# Nanobody variants against 30S ribosomal protein S30

Target, 30S ribosomal protein S30 from Chitinophagaceae: MNVERNYGGMKLDIQTTEVKTNDYLEQKIHNLIKKLQIFRPDISWMDIYLKSNDDAARPRTVVVRLGIPGGDFHATDTGERWKMILKNVEKRLIRQIEKKRTLLLKMAS

Starting nanobody, numbered sequentially along the chain: DVQLVESGGGLVQPGGSLRLSCAASGRTFSSLAMGWFRQAPGKAREFVVAISSGGVIFDAVSLEGRFTISRDNAKNTVYLQINSLRPEDTAVYYCASANAGFNLGLLFAEAYDYWGQGTLVTVSS

The two are predicted to dock like this:
């Protein structure tokens, strides 16, 4: 399923490959979008990709990419459960954005 | 075919509350997803809140939880409760319906098949 549309002034693209979505998974994806928008209201675009793998040990992958003033960021995680994978991707994105802001502030001083 | 009629718009004071109604006719209401959008003068139509046929709610973070959707399948009606009204909430509010499908599509106007005429909400000091 491919969806690419304007969402509150942000270009949002959500793609799935061999993923059977349900209300729970879709709510988790929506919550991820909202948490990132709260964290950085200046995100101008976000791509979210979910894929099922042919690996029984690590059957699921999520990739999230996003753009803000100052740069583009992405995170990927592969694992067993969508909930944990989405949490890990969120945390990695937040850490990357915070780390770059902190580095830029130190270089400016 | 689905026909949607909004009501309950009007002039309200900042900080006030308003409840909009959307009456649906034509088809089986309980199988529809329902959404509310708004369009302020000179702006693009904006997602407010949606409820899937299964009762799952999707809302816009920018509206800070001030907008609550509910549905009454016995009355074929969806409601939008608007609290803590602000001048920037001034807009024409539209009710829309969609058949079942990919629920995250409900964030986007293109997913909705039928639209009401809109009801004007004006918030003034």
């Amino acid at each position: 399923m491919n969806v690419e549309r304007n969402y509150g002034g942000m270009k949002l693209d959500i793609q799935t490959t061999e993923v059977k979505t349900n209300d729970y998974l879709e709510q988790k994806i929506h919550n991820l979008i909202k948490k990132l928008q709260i964290f950085r209201p200046d995100i101008s675009w976000m791509d979210i990709y979910l894929k099922s793998n042919d690996d029984a040990a690590r059957p699921r992958t999520v990739v999230v990419r996003l753009g803000i003033p100052g740069g583009d960021f992405h995170a990927t995680d592969t694992g067993e459960r969508w909930k944990m994978i989405l949490k890990n991707v969120e945390k990695r994105l937040i850490r990357q954005i915070e780390k770059k802001r902190t580095l830029l502030l130190k270089m400016a001083s | 075919d689905v026909q949607l009629v909004e009501s309950g718009g009007g002039l309200v004071q900042p900080g006030g509350s308003l409840r909009l109604s959307c009456a649906a006719s034509g088809r089986t209401f309980s199988s529809l997803a329902m959404g509310w959008f708004r369009q302020a003068p000179g702006k693009a139509r904006e997602f407010v809140v949606a409820i899937s046929s299964g009762g799952v709610i999707f809302d816009a973070v920018s509206l800070e939880g001030r907008f609550t959707i509910s549905r009454d399948n016995a009355k074929n009606t969806v409601y939008l409760q608007i609290n803590s009204l602000r001048p920037e909430d001034t807009a024409v509010y539209y009710c829309a319906s969609a058949n079942a499908g990919f629920n995250l599509g409900l964030l986007f106007a293109e997913a909705y098949d039928y639209w009401g005429q809109g009801t004007l909400v004006t918030v003034s000091s």

All structures here are computed models of target and binder together, so every binding outcome is a prediction rather than a measurement.

## CDR2 and CDR3 along the helical face

Leu104→Tyr, in the binder's CDR3, makes the modelled interaction weaker than in the starting design, which serves as the reference. Leu104 nestles among target Ile14, Glu26, Ile29 and His30, with a backbone hydrogen bond to Glu26. The variant cannot be placed reliably, so its contacts are unknown, but tyrosine may be too long and rigid for this partly hydrophobic site.

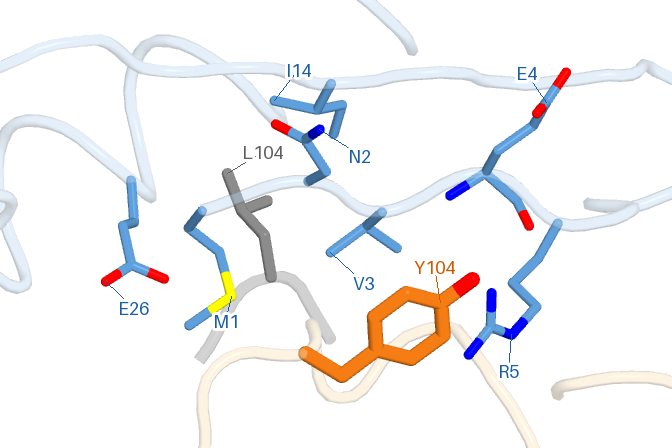
Leu104→Tyr overlaid on the reference pose, with the old side chain gray, the new one orange, and target residues including Val3, Ile14 and Glu26 blue. The close-ups each come from a single predicted structure, whose polar contacts are dashed; only those that persist from model to model count as bonds in the text.

Val56→Lys/Phe58→Asp/Asn103→Glu is strongly disfavored by the calculation. In the reference, CDR2 rests Val56 against target Asp23 and Gln27, and Phe58 against target His30, while Asn103 in CDR3 hydrogen-bonds to target Asp23. No dependable pose emerges. Glu103 would bring negative charge toward the target's acidic Asp23 and Glu26, though losing the Phe58 ring could matter as much.

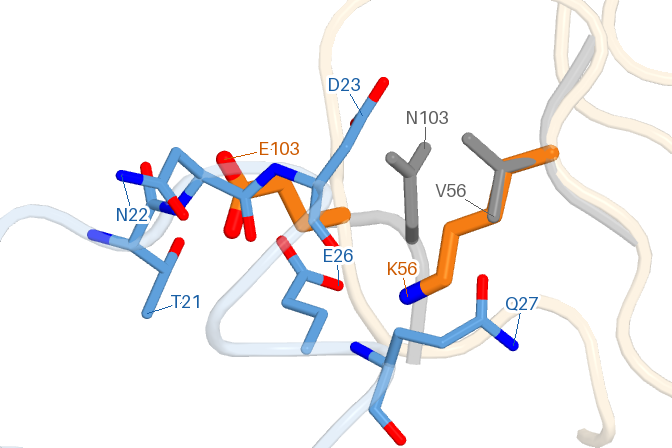
Asn103→Glu and Val56→Lys on the reference pose, near target Asp23, Glu26 and Gln27.

For Asp59→Ser/Phe102→Asp/Leu104→Asp, the predicted effect is sharply negative. Asp59, in CDR2, forms a salt bridge with target Lys34 that serine cannot make. Phe102, in CDR3, covers target Met1, Val3, Thr21 and Glu26. The variant's placement is uncertain, but replacing hydrophobic side chains with carboxylates beside that glutamate probably sacrifices burial and adds repulsion.

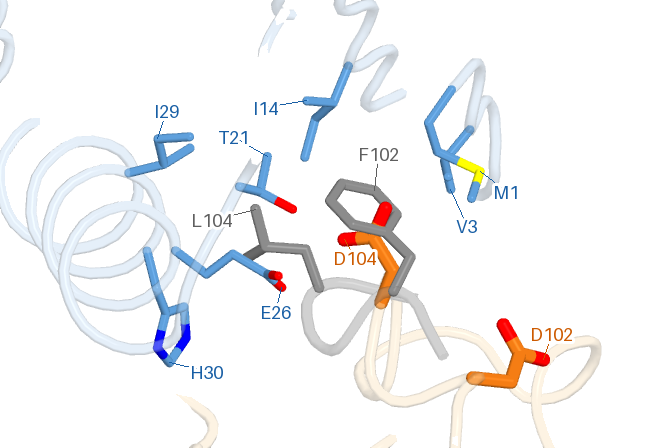
Leu104→Asp and Phe102→Asp on the reference pose, with target Ile14, Thr21, Glu26 and Ile29.

Phe102→Arg/Leu104→Arg is predicted to diminish binding greatly, and the model settles on no clear arrangement. Both original residues touch target Glu26, yet offering it the opposite charge does not rescue these positions. This suggests that nonpolar fit matters more here than charge pairing.

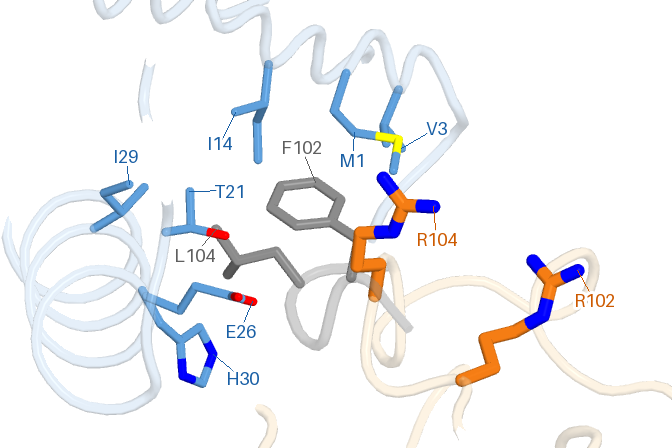
Leu104→Arg and Phe102→Arg on the reference pose, with target Val3, Ile14, Glu26 and His30.

## Across the strands and the helical face

With Asp59→Tyr/Asn103→Phe/Phe108→Met, the modelled interaction gets much weaker. Phe108, in CDR3, lies over target Val3 and the strand residues Arg5, Asn6 and Leu12. Methionine is hydrophobic but lacks its flat face, and the other swaps remove the groups that pair with target Lys34 and Asp23. Without a trustworthy pose, these costs cannot be separated.

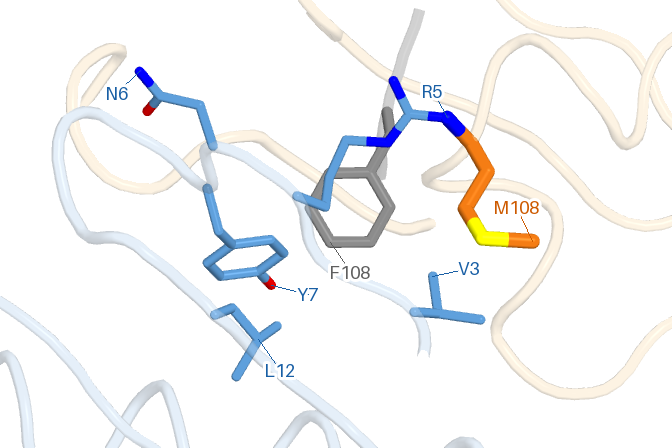
Phe108→Met beside target Val3, Arg5, Asn6, Tyr7 and Leu12.

The calculation heavily disfavors Leu107→His/Phe108→Arg. Leu107, in CDR3, reaches both strand residue Tyr7 and helix residue His30 of the target. The variant's contacts are unresolved, but both swaps make a hydrophobic stretch more polar, and Arg108 could be repelled by target Arg5.

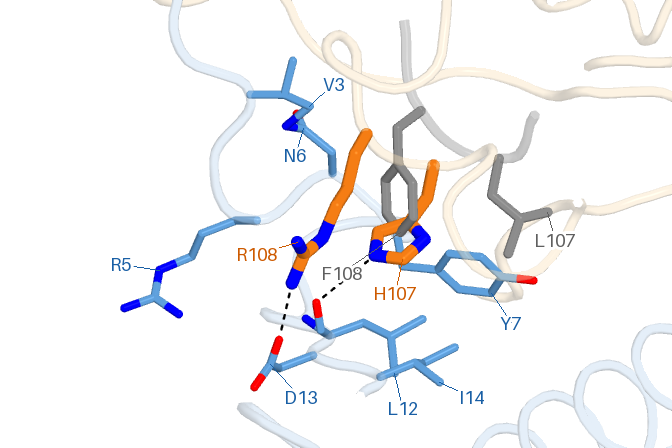
Leu107→His and Phe108→Arg near target Arg5, Tyr7, Leu12 and Ile14.

Ile57→Thr/Asp59→Ser/Leu104→Ser has a large negative predicted effect and leaves the binder's position in doubt. Ile57, in CDR2, only grazes target Gln27. The likelier costs are the charge lost opposite target Lys34 and the space a small serine would leave beside target Ile14 and Ile29.

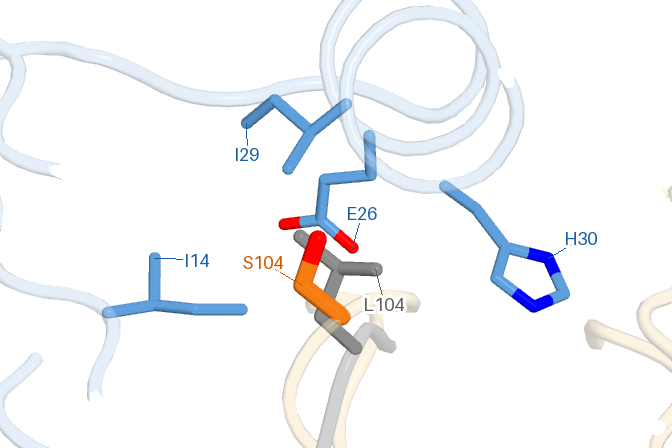
Leu104→Ser with target Ile14, Glu26, Ile29 and His30.

Predicted binding falls steeply with Leu104→Phe/Phe108→Glu, which yields no reliable complex. Glutamate might in principle pair with target Arg5, but it would give up the ring that covers target Val3 and Leu12. Phenylalanine keeps position 104 hydrophobic while changing its shape, so either swap may be responsible.

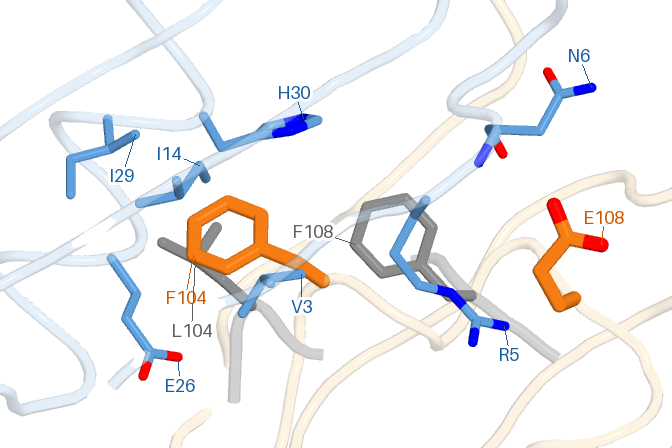
Leu104→Phe and Phe108→Glu with target Val3, Arg5, Ile14 and Ile29.

Asp59→Tyr/Asn103→His/Glu110→Phe leaves the modelled interaction far weaker. Glu110, in CDR3, forms a salt bridge with target Arg5, as Asp59 does with target Lys34. Neutral rings can sustain neither pairing, a plausible explanation, although no firm pose supports it and the part played by His103 is unknown.

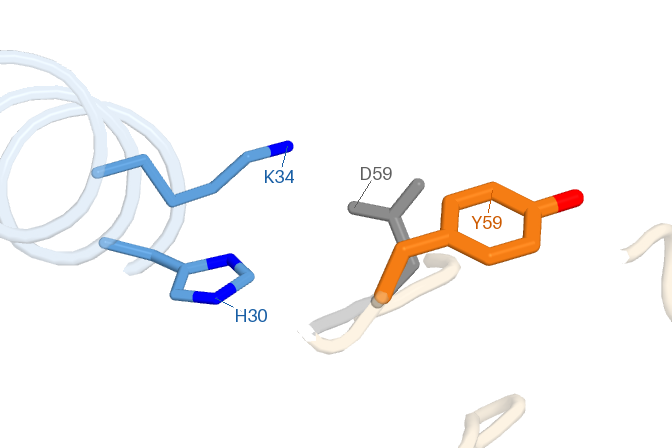
Asp59→Tyr on the reference pose, beside target His30 and Lys34.

## The nonpolar side chains of CDR3 and their surroundings

Phe102→Leu/Phe108→Gly is predicted to diminish binding markedly. Leucine offers less surface to the target patch around Met1 and Thr21, and glycine removes the side chain over the target strands altogether while making the loop more flexible. The resulting pose is uncertain, and the pair does not show whether Leu102 alone would be tolerated.

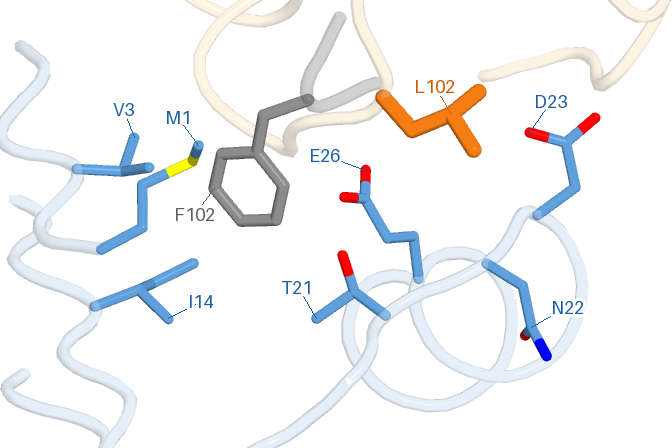
Phe102→Leu near target Met1, Val3, Thr21 and Glu26.

The calculation comes out strongly against Val56→Tyr/Leu107→Gln/Glu110→Tyr and finds no convincing placement. Tyrosine is much bulkier than the valine beside target Asp23 and Gln27. Glutamine puts a polar amide where leucine meets target Tyr7, and Tyr110 lacks the charge that attracts target Arg5. Any of these could contribute.

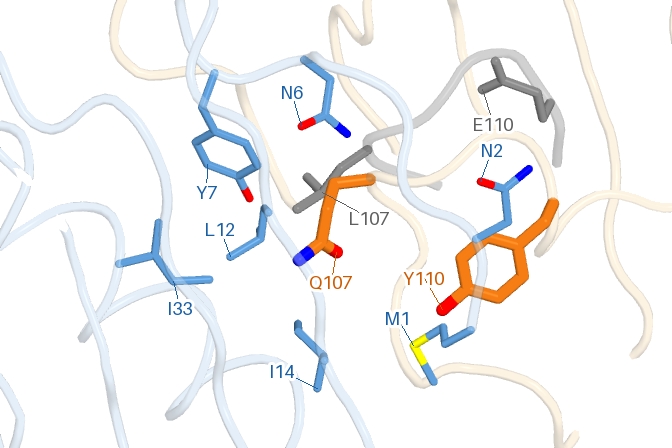
Leu107→Gln and Glu110→Tyr with target Asn6, Tyr7, Leu12 and Ile14.

Under Ile57→Ser/Leu107→Tyr the modelled interaction gets weaker, though less severely than in the other Leu107 variants so far. Its pose is again unreliable. Tyrosine may preserve some nonpolar contact with target Tyr7 and His30 while fitting less well than leucine, but Ser57, near target Gln27, could share the cost.

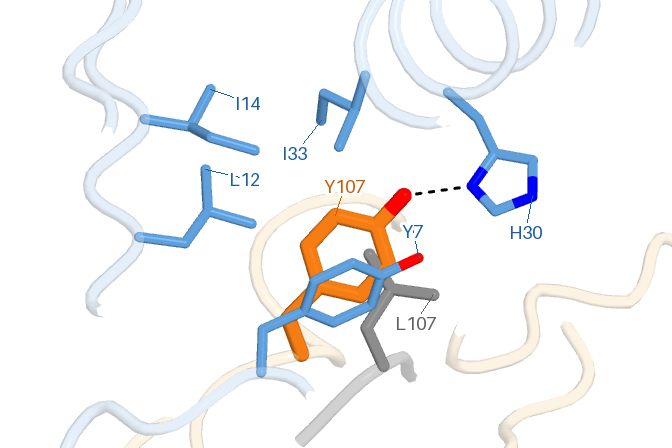
Leu107→Tyr among target Tyr7, Leu12, Ile14, His30 and Ile33.

Leu107→Glu alone has a strongly negative predicted effect. This isolates position 107: one swap is enough to lose a well-defined complex. The space between target Tyr7 and His30 appears to suit a compact hydrophobe, whereas a carboxylate would have to shed water there with little compensation.

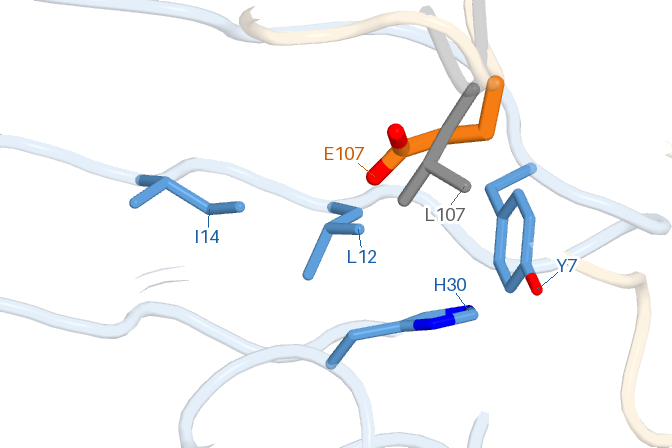
Leu107→Glu on the reference pose, with target Tyr7, Leu12, Ile14 and His30.

Phe102→Asp/Leu104→Asn is also heavily disfavored by the calculation, with contacts that cannot be assigned. Asparagine is close to leucine in size but is a polar partner for target Ile14 and Ile29, while Asp102 again puts like charge near target Glu26. The starting design remains the reference.

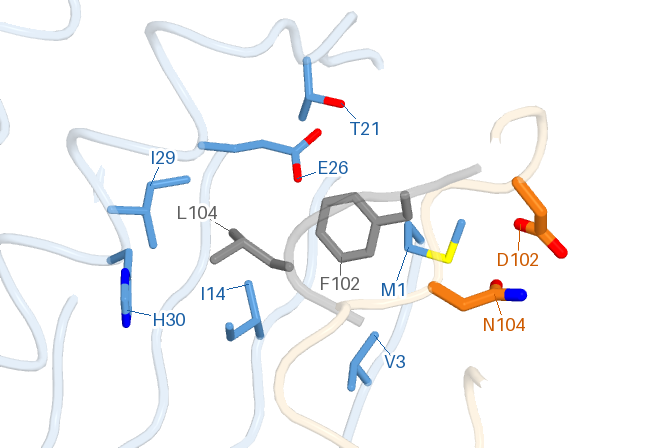
Leu104→Asn and Phe102→Asp on the reference pose, with target Ile14, Thr21, Glu26 and Ile29.

## Around target Asp23 and Glu26

Asn103→Leu/Gly105→Asn, both in CDR3, is predicted to boost binding and becomes the reference. Leu103 loses the hydrogen bond to target Asp23 but keeps the backbone hydrogen bond and side-by-side contact with target Glu26. Asn105 brushes target Val3, where glycine had no stable contact. These contacts do not clearly explain the gain. Leucine may suit the nonpolar stem of Glu26, or replacing glycine may steady the loop.

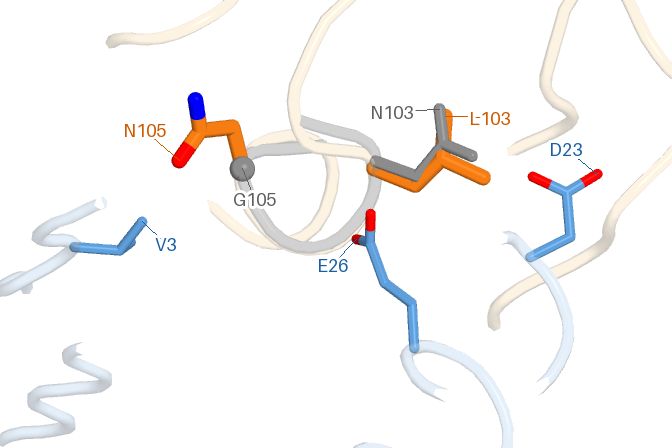
Asn103→Leu and Gly105→Asn with target Val3, Asp23 and Glu26.

With Val56→Ser/Phe58→Tyr/Gly101→Gln added, the modelled interaction gets stronger, and these swaps are carried forward too. Ser56 trades valine's contact with target Asp23 and Gln27 for a hydrogen bond to Asp23. Tyr58 keeps a ring against target His30, now also leans on Gln27, and hydrogen-bonds to Asp23 and Gln27. Gln101, in CDR3, just reaches target Glu26, a contact glycine lacked. Hydroxyl groups seem well matched to this polar stretch of helix, though no swap is tested alone.

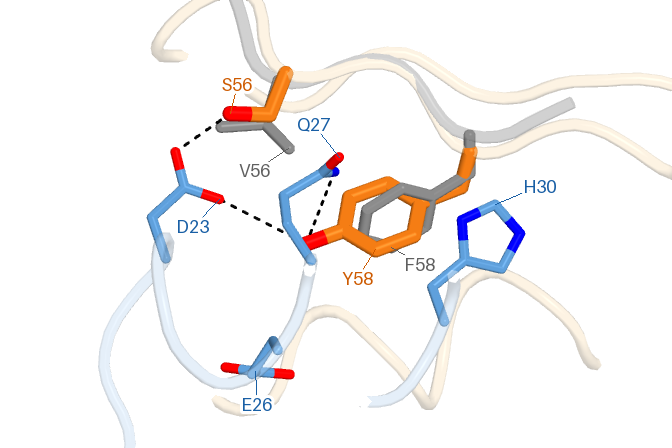
Phe58→Tyr and Val56→Ser with target Asp23, Glu26, Gln27 and His30.

## From the CDR3 flank to the helical face

Ala109→Glu, in CDR3, is favored by the calculation and joins the reference. Neither alanine nor glutamate keeps a lasting contact with the target, so direct interactions do not account for the result. An influence on loop shape or long-range electrostatics is possible.

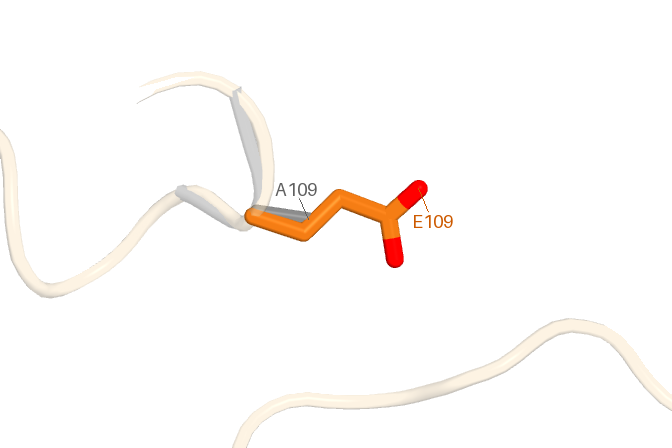
Ala109→Glu, with no target residue close enough to be drawn.

For Asp59→Lys/Leu104→Trp, the predicted effect is large and negative, and the reference stands. Here Asp59 has backbone hydrogen bonds with target Tyr7 and His30 as well as its salt bridge to Lys34. The variant has no credible pose, but lysine would face a like charge, and tryptophan probably overfills the site beside target Ile14 and Ile29.

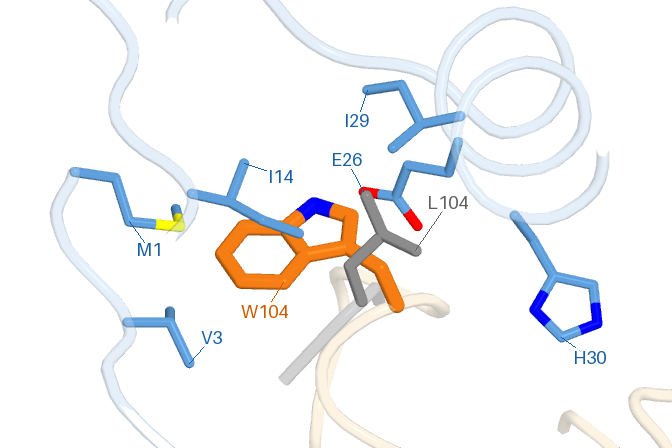
Leu104→Trp with target Val3, Ile14, Glu26, Ile29 and His30.

## The whole complex

The best design carries Val56→Ser/Phe58→Tyr/Gly101→Gln/Asn103→Leu/Gly105→Asn/Ala109→Glu. Its predicted binding is far stronger than that of the start, and its interface is modelled with confidence.

Final nanobody: DVQLVESGGGLVQPGGSLRLSCAASGRTFSSLAMGWFRQAPGKAREFVVAISSGGSIYDAVSLEGRFTISRDNAKNTVYLQINSLRPEDTAVYYCASANAQFLLNLLFEEAYDYWGQGTLVTVSS

Some contacts shift in this model. Binder Asn105 hydrogen-bonds to target Arg5, while Glu110 still touches that arginine but without the salt bridge. Tyr58 stays against target Gln27 and His30 without its earlier hydrogen bonds, which makes those a less certain reason for improvement.

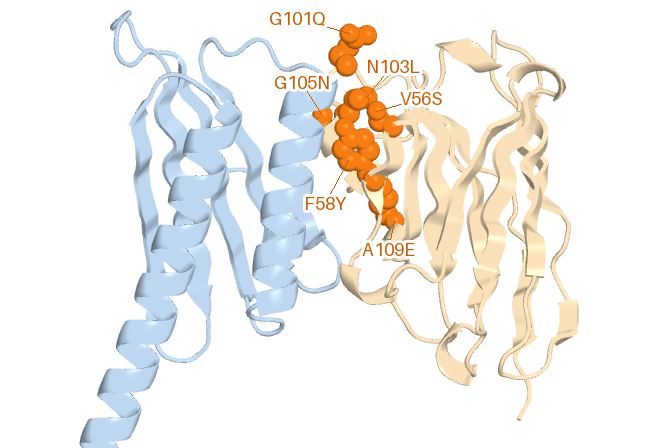
The whole final complex, with the target pale blue, the binder pale orange, and side chains that differ from the start shown as orange spheres.

## What the target wants from a binder

The predictions favor a hydrophobic CDR3 spanning the target's strands and helical face. The clearest evidence is for binder Leu104, beside target Ile14 and Ile29, and Leu107, between target Tyr7 and His30: each has a single swap that diminishes predicted binding. Binder Phe102, near target Thr21 and Glu26, and Phe108, over target Arg5 and Leu12, appear worth keeping aromatic, though they change only alongside other residues. Framework Phe47, against target Tyr7, and Val61, against target Lys34, Gln37 and Ile38, extend the interface but are untested.

Around this core, the calculation favors keeping binder Asp59 opposite target Lys34 and Glu110 near target Arg5, again on evidence from combined swaps. It also favors a small hydroxyl at binder position 56 for target Asp23, tyrosine at 58 against target Gln27 and His30, and Leu103 together with Asn105. Glu109 helps in the models without a direct contact.

The changes to avoid, by these predictions, are charged or polar replacements in the hydrophobic core, larger rings at binder positions 104 and 107, and loss or reversal of the charge facing target Lys34.